# Refining a minibinder for the T2SS substrate NttA domain-containing protein

The target is the T2SS substrate NttA domain-containing protein from Gammaproteobacteria.

Target sequence: MKNIIFTTLLLASVSIQAQEVSKEQWVAGMKTALPAHFCQQAQYFRQCFNVTAIECEEVAASTTRICLNELNSQIPITLVQPRDGTMWGSKVGACAGTAYETSLIRKRIANDKCNNISNWQ

Starting binder sequence: NAILDFAIEIAIKFFAKGSKDLSEEEMLEEVKEEAEENGLDFDKYKDEFKDLVKKIKKALKDD

This is the structural model for those sequences.
Amino acid sequence: MKNIIFTTLLLASVSIQAQEVSKEQWVAGMKTALPAHFCQQAQYFRQCFNVTAIECEEVAASTTRICLNELNSQIPITLVQPRDGTMWGSKVGACAGTAYETSLIRKRIANDKCNNISNWQ
Amino acid sequence: NAILDFAIEIAIKFFAKGSKDLSEEEMLEEVKEEAEENGLDFDKYKDEFKDLVKKIKKALKDD
Repeated sequence: MKNIIFTTLLLASVSIQAQEVSKEQWVAGMKTALPAHFCQQAQYFRQCFNVTAIECEEVAASTTRICLNELNSQIPITLVQPRDGTMWGSKVGACAGTAYETSLIRKRIANDKCNNISNWQ
Repeated sequence: NAILDFAIEIAIKFFAKGSKDLSEEEMLEEVKEEAEENGLDFDKYKDEFKDLVKKIKKALKDD
């Protein structure tokens, strides 16, 4: 009975309580969502690297897959949303973001906006 | 990250129900409804959600 995505508002929820999502479903979602998010025009990974949208997405997709593989044994077989998704999303995101920056270090744009971390919260 | 968390849940939802017959526009409308239920400003993130539904639809077709 856990096939329905957890909605915190629960206004139209056909399923029910705290959502359980399999690792496989969560990983597939993450592989899709993380590169799309990282590579939006306003994001650090677009603004602060000399890349096209396609280049950003290719590198972010690669680093996302690498980081999901690296963390695979630690990610629980069943994730209890939203806490597990938030925690593991942060861990994968930090890993993928670091790998992205390392991969594209020669394309990094160093300016005041890009070098002030508070601009990219 | 609230937007990333939401995007993951949206992807899971569409993968679970197999939305092969929905157009991108129909999918985007569902994202709008879900975003509003979660207190997210859909218009602010519309381009990200458009990208997301395209990727989800492509992934569903490759299944």

All structures and outcomes here are computed predictions that no measurement has confirmed.

## The binder helices around target Ala33 and Thr86

What happens when binder Ala7 is changed to Phe? This alanine in helix 1 only grazes target Ala33. Predicted affinity decreases relative to the parent, the best design so far, and the mutation is dropped. The variant cannot be placed reliably on the target, so its contacts are unknown, but the ring may need more room than the site offers.

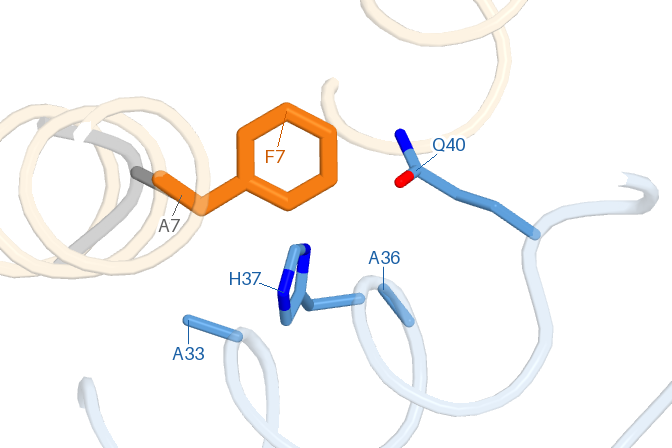
Binder Ala7 to Phe, with the old side chain gray, the new one orange, and target Ala33, Ala36, His37 and Gln40 blue. Dashes in these pictures mark polar contacts in a single prediction; the text follows the consensus of the predictions, so the two can differ.

How does Leu52 to Gly in helix 3 affect the binder? The leucine rests against target Ala33. The modelled interaction gets weaker, so Leu52 stays. No dependable pose emerges. Glycine removes a hydrophobic side chain and tends to loosen helices, and either effect could be responsible.

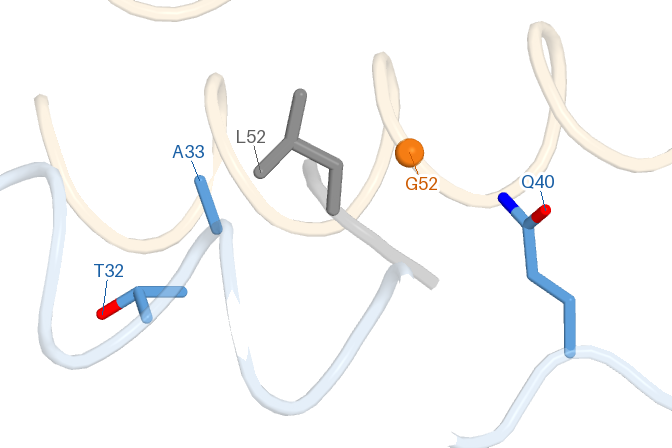
Binder Leu52 to Gly, beside target Thr32, Ala33 and Gln40.

What does Asp5 to Leu do in helix 1? The binder's aspartate touches target Thr86 and hydrogen bonds to it. Computed binding goes down, and the parent is retained. The variant's placement is uncertain, but leucine has neither a charge nor a hydrogen-bonding side chain, which may make it a poor substitute here.

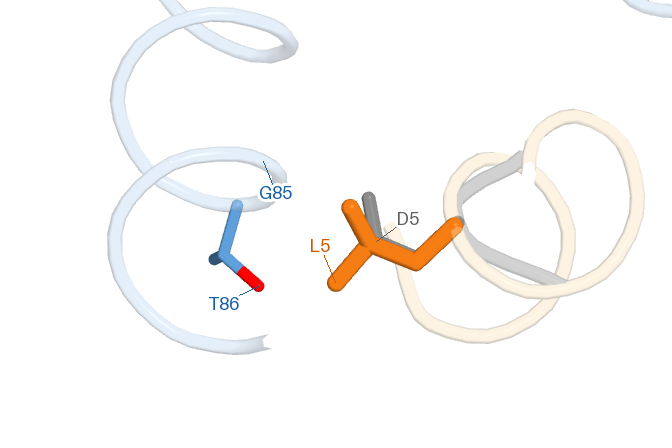
Binder Asp5 to Leu, laid onto the parent's pose near target Gly85 and Thr86.

## Helix 2, and helix 1 along target Val21 to Gln40

Does binder Glu34 to Leu make a difference? This glutamate in helix 2 has no consistent contact with the target. Predicted affinity is about the same, and the mutation is not adopted. Leucine finds no lasting partner either, which suggests that the position lies outside the binding surface.

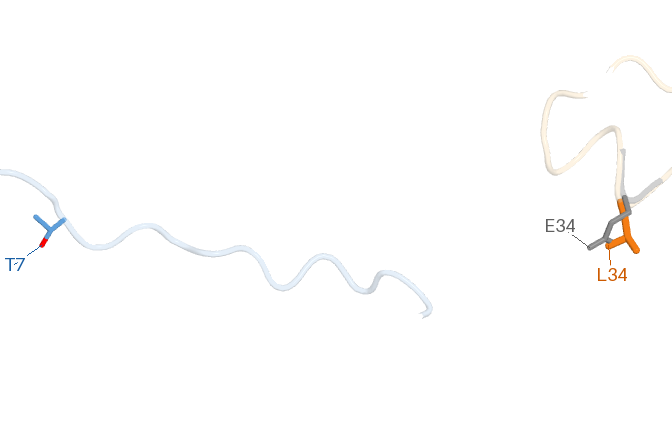
Binder Glu34 to Leu, with target Thr7.

What follows from Ile12 to Thr in helix 1? The binder's isoleucine sits against target Val21 and Trp26. The modelled interaction gets much stronger, and this variant becomes the parent.

Threonine keeps both contacts. Elsewhere, binder Ile8 now reaches target Trp26, and binder Ala16 meets target Gln25. Binder Leu4 leaves target Ala33, binder Glu9 loses its hydrogen bond to target Gln81, and binder Glu48 stops packing against target His37 while still hydrogen bonding to it. Threonine is branched like isoleucine but smaller and more polar, so it may let the helix settle more snugly around target Gln25 and Trp26.

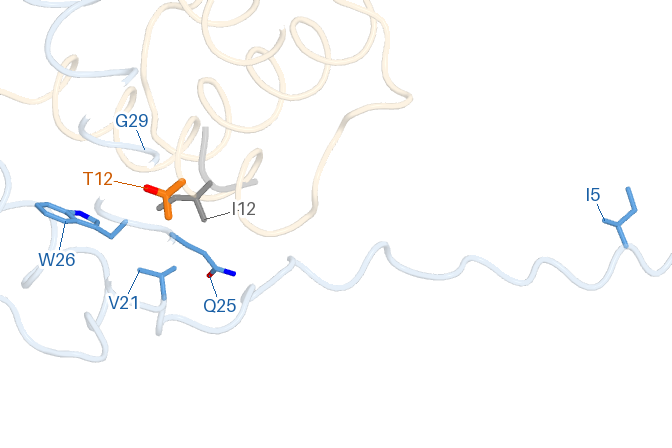
Binder Ile12 to Thr, among target Val21, Gln25, Trp26 and Gly29.

How does Ala7 to Phe behave in this new parent? The binder's alanine still only brushes target Ala33. Computed binding goes down sharply, and Ala7 remains. This time the ring can be placed, against target Ala36, His37 and Gln40. However, binder Glu48 and Asp51 lose their hydrogen bonds to target His37 and Gln40 respectively, and binder Thr12 parts from target Trp26. Both rounds at this position fit the idea that added bulk disturbs how the binder sits.

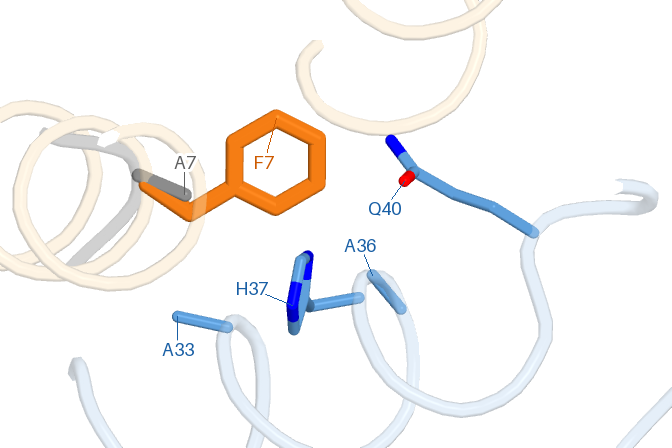
Binder Ala7 to Phe in the Thr12 parent, near target Ala33, Ala36, His37 and Gln40.

What is the effect of binder Ile8 to Tyr? The isoleucine, in helix 1, nestles against target Trp26 and Met30. There is a large decrease in predicted affinity, so the parent stands. With no trustworthy pose for the variant, the reason is tentative: a long aromatic side chain with a polar tip may not fit a hydrophobic patch that accommodates compact isoleucine.

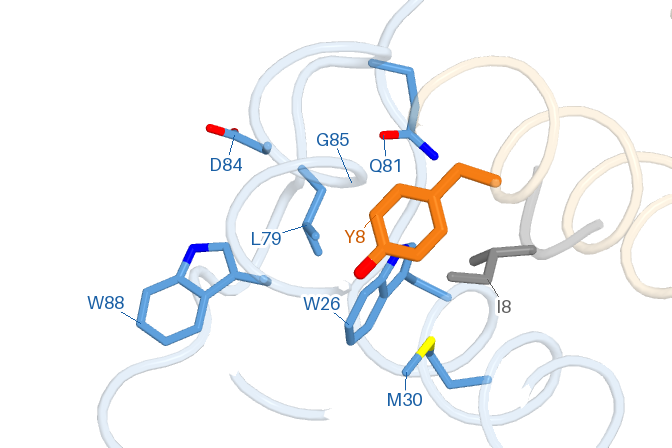
Binder Ile8 to Tyr, laid onto the parent's pose, with target residues including Trp26, Met30, Leu79 and Trp88.

And binder Ala11 to Val, one turn along the helix? The alanine lies on target Gly29. The modelled interaction becomes far weaker, and alanine is kept. The variant has no well-defined position on the target. Because glycine lacks a side chain, a helix can approach it very closely, and valine's branches probably obstruct that approach.

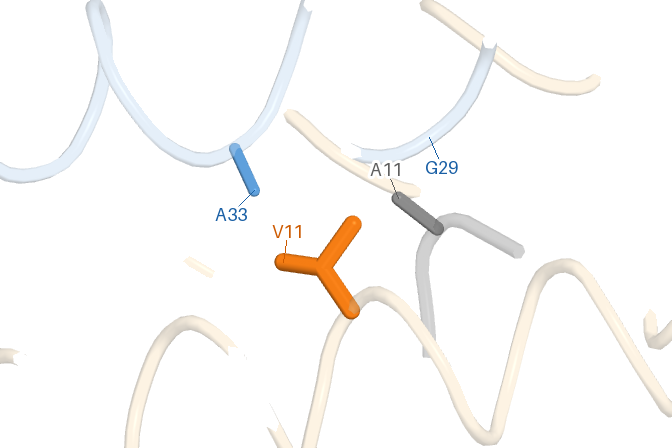
Binder Ala11 to Val, opposite target Gly29 and Ala33.

What comes of binder Phe15 to Leu, another turn along? The ring covers target Ala28 and Gly29. Computed binding hardly moves, and the parent keeps Phe15. Leucine retains only the contact with target Ala28, and binder Thr12 loses touch with target Trp26. The aromatic ring therefore seems dispensable.

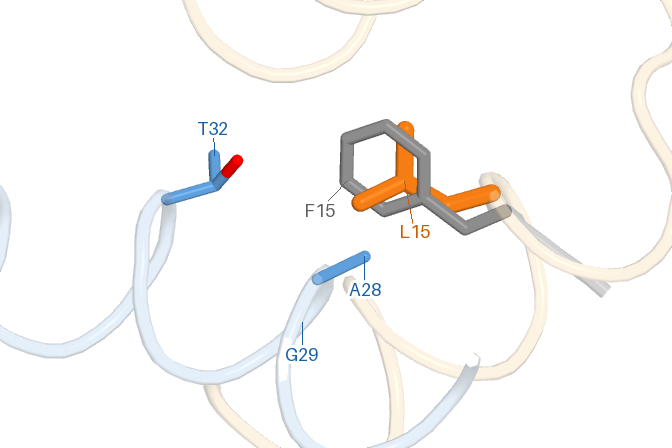
Binder Phe15 to Leu, next to target Ala28, Gly29 and Thr32.

## The aspartates facing target Gln40 and Thr86

How does the binder respond to Asp51 to Pro? This aspartate in helix 3 hydrogen bonds to target Gln40, while lying near the like charge of target Glu57. Predicted affinity decreases greatly, and the mutation is discarded. Proline makes no persistent contact with the target. Any relief of repulsion is probably outweighed by the lost hydrogen bond and by proline's tendency to disrupt a helix.

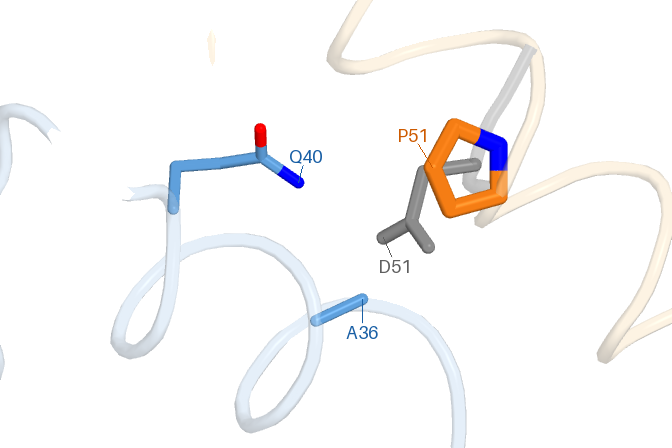
Binder Asp51 to Pro, with target Ala36 and Gln40.

What about binder Asp5 to Asn, back in helix 1? In the current parent, the aspartate leans on target Thr86. Computed binding goes down by a wide margin, so Asp5 stays. Asparagine forms a hydrogen bond to target Thr86, so the contacts do not readily explain the result. Both replacements tried here remove a negative charge, hinting that the charge matters.

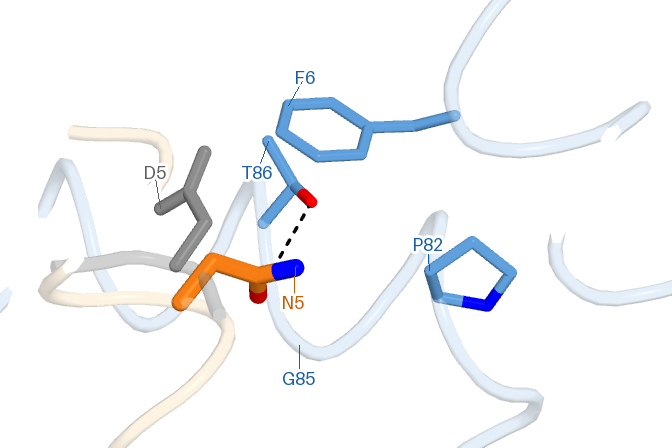
Binder Asp5 to Asn, near target Phe6, Pro82, Gly85 and Thr86.

## The end of helix 1 near target Gln25 and Ala28

What does binder Phe15 to His bring? The phenylalanine contacts target Ala28 and Gly29. Predicted affinity increases, and His15 joins Thr12 in the new parent. Histidine touches only target Ala28, just as leucine did, so that contact cannot account for the gain. A smaller, more polar ring may suit this edge of the interface better than either hydrophobic side chain.

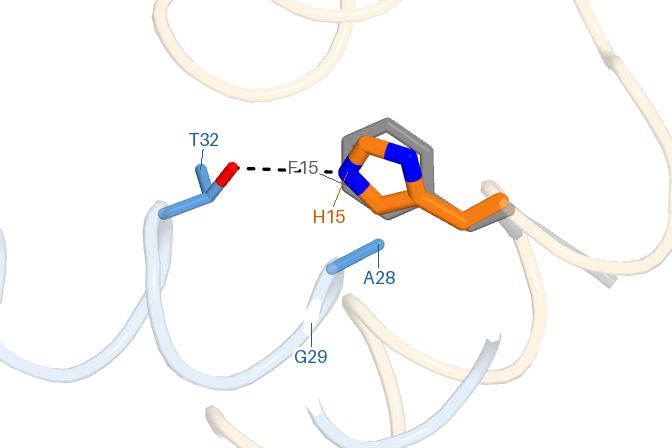
Binder Phe15 to His, alongside target Ala28, Gly29 and Thr32.

Does Ala16 to Gln, at the next binder position, alter the picture? The alanine touches target Gln25. The modelled interaction is about as strong as before, and the mutation is not carried forward. Glutamine rests on the same residue, and its longer, polar side chain apparently adds little.

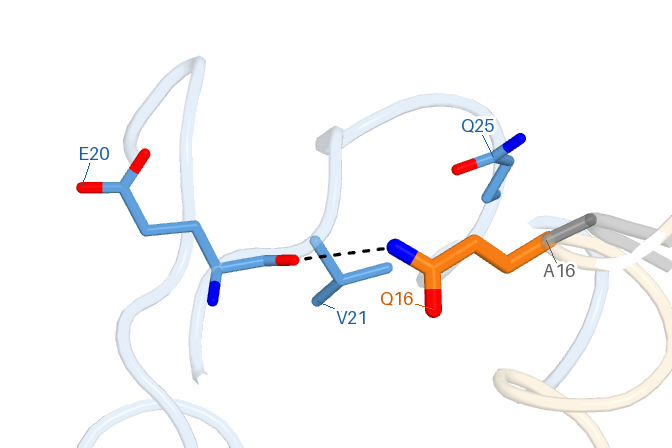
Binder Ala16 to Gln, near target Glu20, Val21 and Gln25.

How does binder Lys17 to Met fare? The lysine has no regular partner on the target. This round leaves computed binding essentially level and the parent unchanged. Methionine also stays out of steady contact, probably because the position points away from the interface.

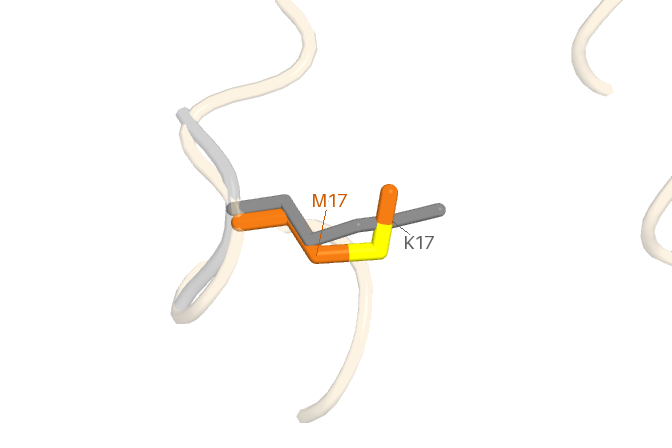
Binder Lys17 to Met, with no target residue close enough to be drawn.

## The target surface around Thr32, His37 and Gln40

What happens with binder Glu48 to Tyr in helix 3? The glutamate hydrogen bonds to target His37 and lies against target Gln40. The modelled interaction gets weaker, and Glu48 is retained. Tyrosine also hydrogen bonds to that histidine and packs against both target residues, but binder Leu52 comes away from target Ala33. Accommodating the ring may displace the next turn of the helix.

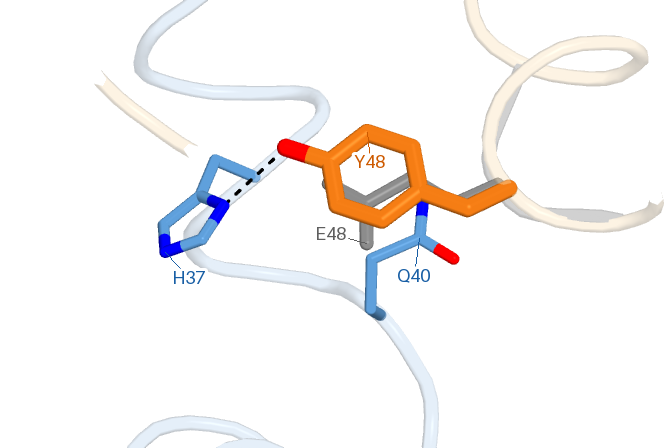
Binder Glu48 to Tyr, beside target His37 and Gln40.

Where does binder Ile3 to Leu lead? The isoleucine, early in helix 1, sits against target His37. Predicted affinity decreases steeply, so the parent is kept. Leucine still touches the histidine, but binder Glu48 loses its hydrogen bond to it. Binder Thr12 also separates from target Trp26, as does binder Leu52 from target Ala33. Since the two side chains are the same size, their different branching may be enough to shift the whole binder.

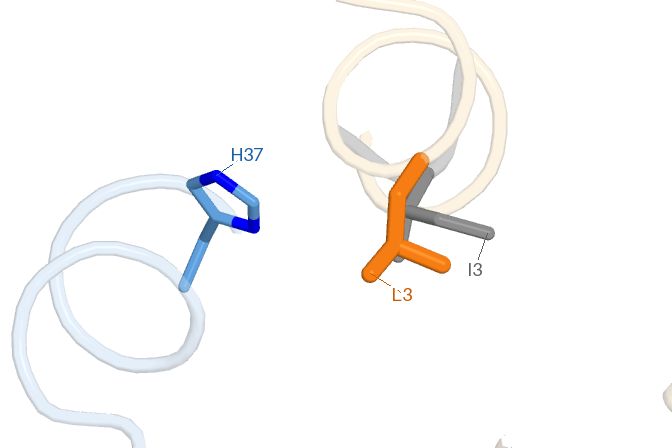
Binder Ile3 to Leu, with target His37.

What results from binder Ala59 to Leu? This alanine, late in helix 3, makes only glancing contact with target Thr32. Computed binding goes far down, and the mutation is set aside. Leucine makes fuller contact with the threonine, so the contacts leave the loss unexplained. One possibility is that its bulk hinders the seating of helix 3.

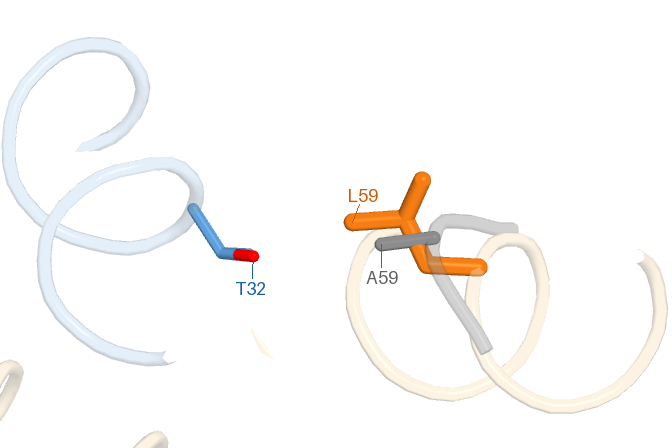
Binder Ala59 to Leu, opposite target Thr32.

## The whole interface

The best design overall carries Ile12 to Thr and Phe15 to His. Its predicted affinity is far higher than that of the starting binder, and its interface is modelled with confidence.

Final binder sequence: NAILDFAIEIATKFHAKGSKDLSEEEMLEEVKEEAEENGLDFDKYKDEFKDLVKKIKKALKDD

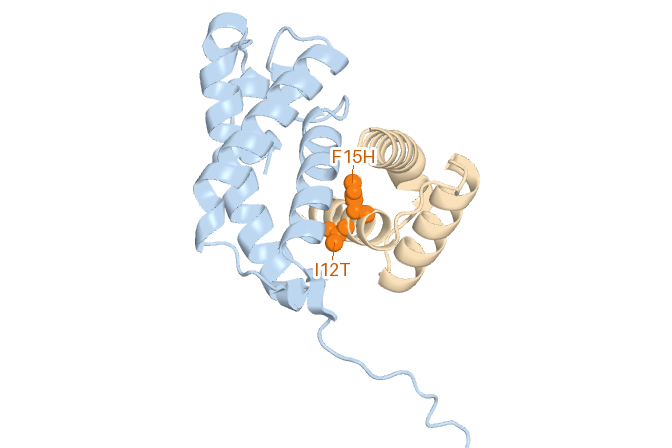
The final complex, with the target pale blue, the binder pale orange, and the changed side chains, Thr12 and His15, as orange spheres.

The predictions favor a binder whose helix 1 fits closely along the target. They favor aliphatic side chains of particular shapes: binder Ile3 against target His37, and binder Ile8 against target Trp26 and Met30. Binder position 11 is best kept small opposite target Gly29. Modest polarity is preferred further along, with binder Thr12 against target Val21, Gln25 and Trp26, and binder His15 against target Ala28.

On helix 3, the predictions favor hydrogen bonds from binder Glu48 to target His37 and from binder Asp51 to target Gln40, together with the binder's hydrophobic Leu52 on target Ala33. Other modelled contacts are untested by mutation. Binder Lys55 touches target Ala36 and forms a salt bridge with target Glu57, binder Leu4 lies on target Leu34 and His37, and binder Asn1 hydrogen bonds to target His37.

The predictions argue against added bulk at binder positions 7, 8, 11, 48 and 59, against removing the charge of binder Asp5, and against proline or glycine at the contact positions of helix 3. For this target, they favor side chains that preserve the fit of both helices over larger ones that add a local contact.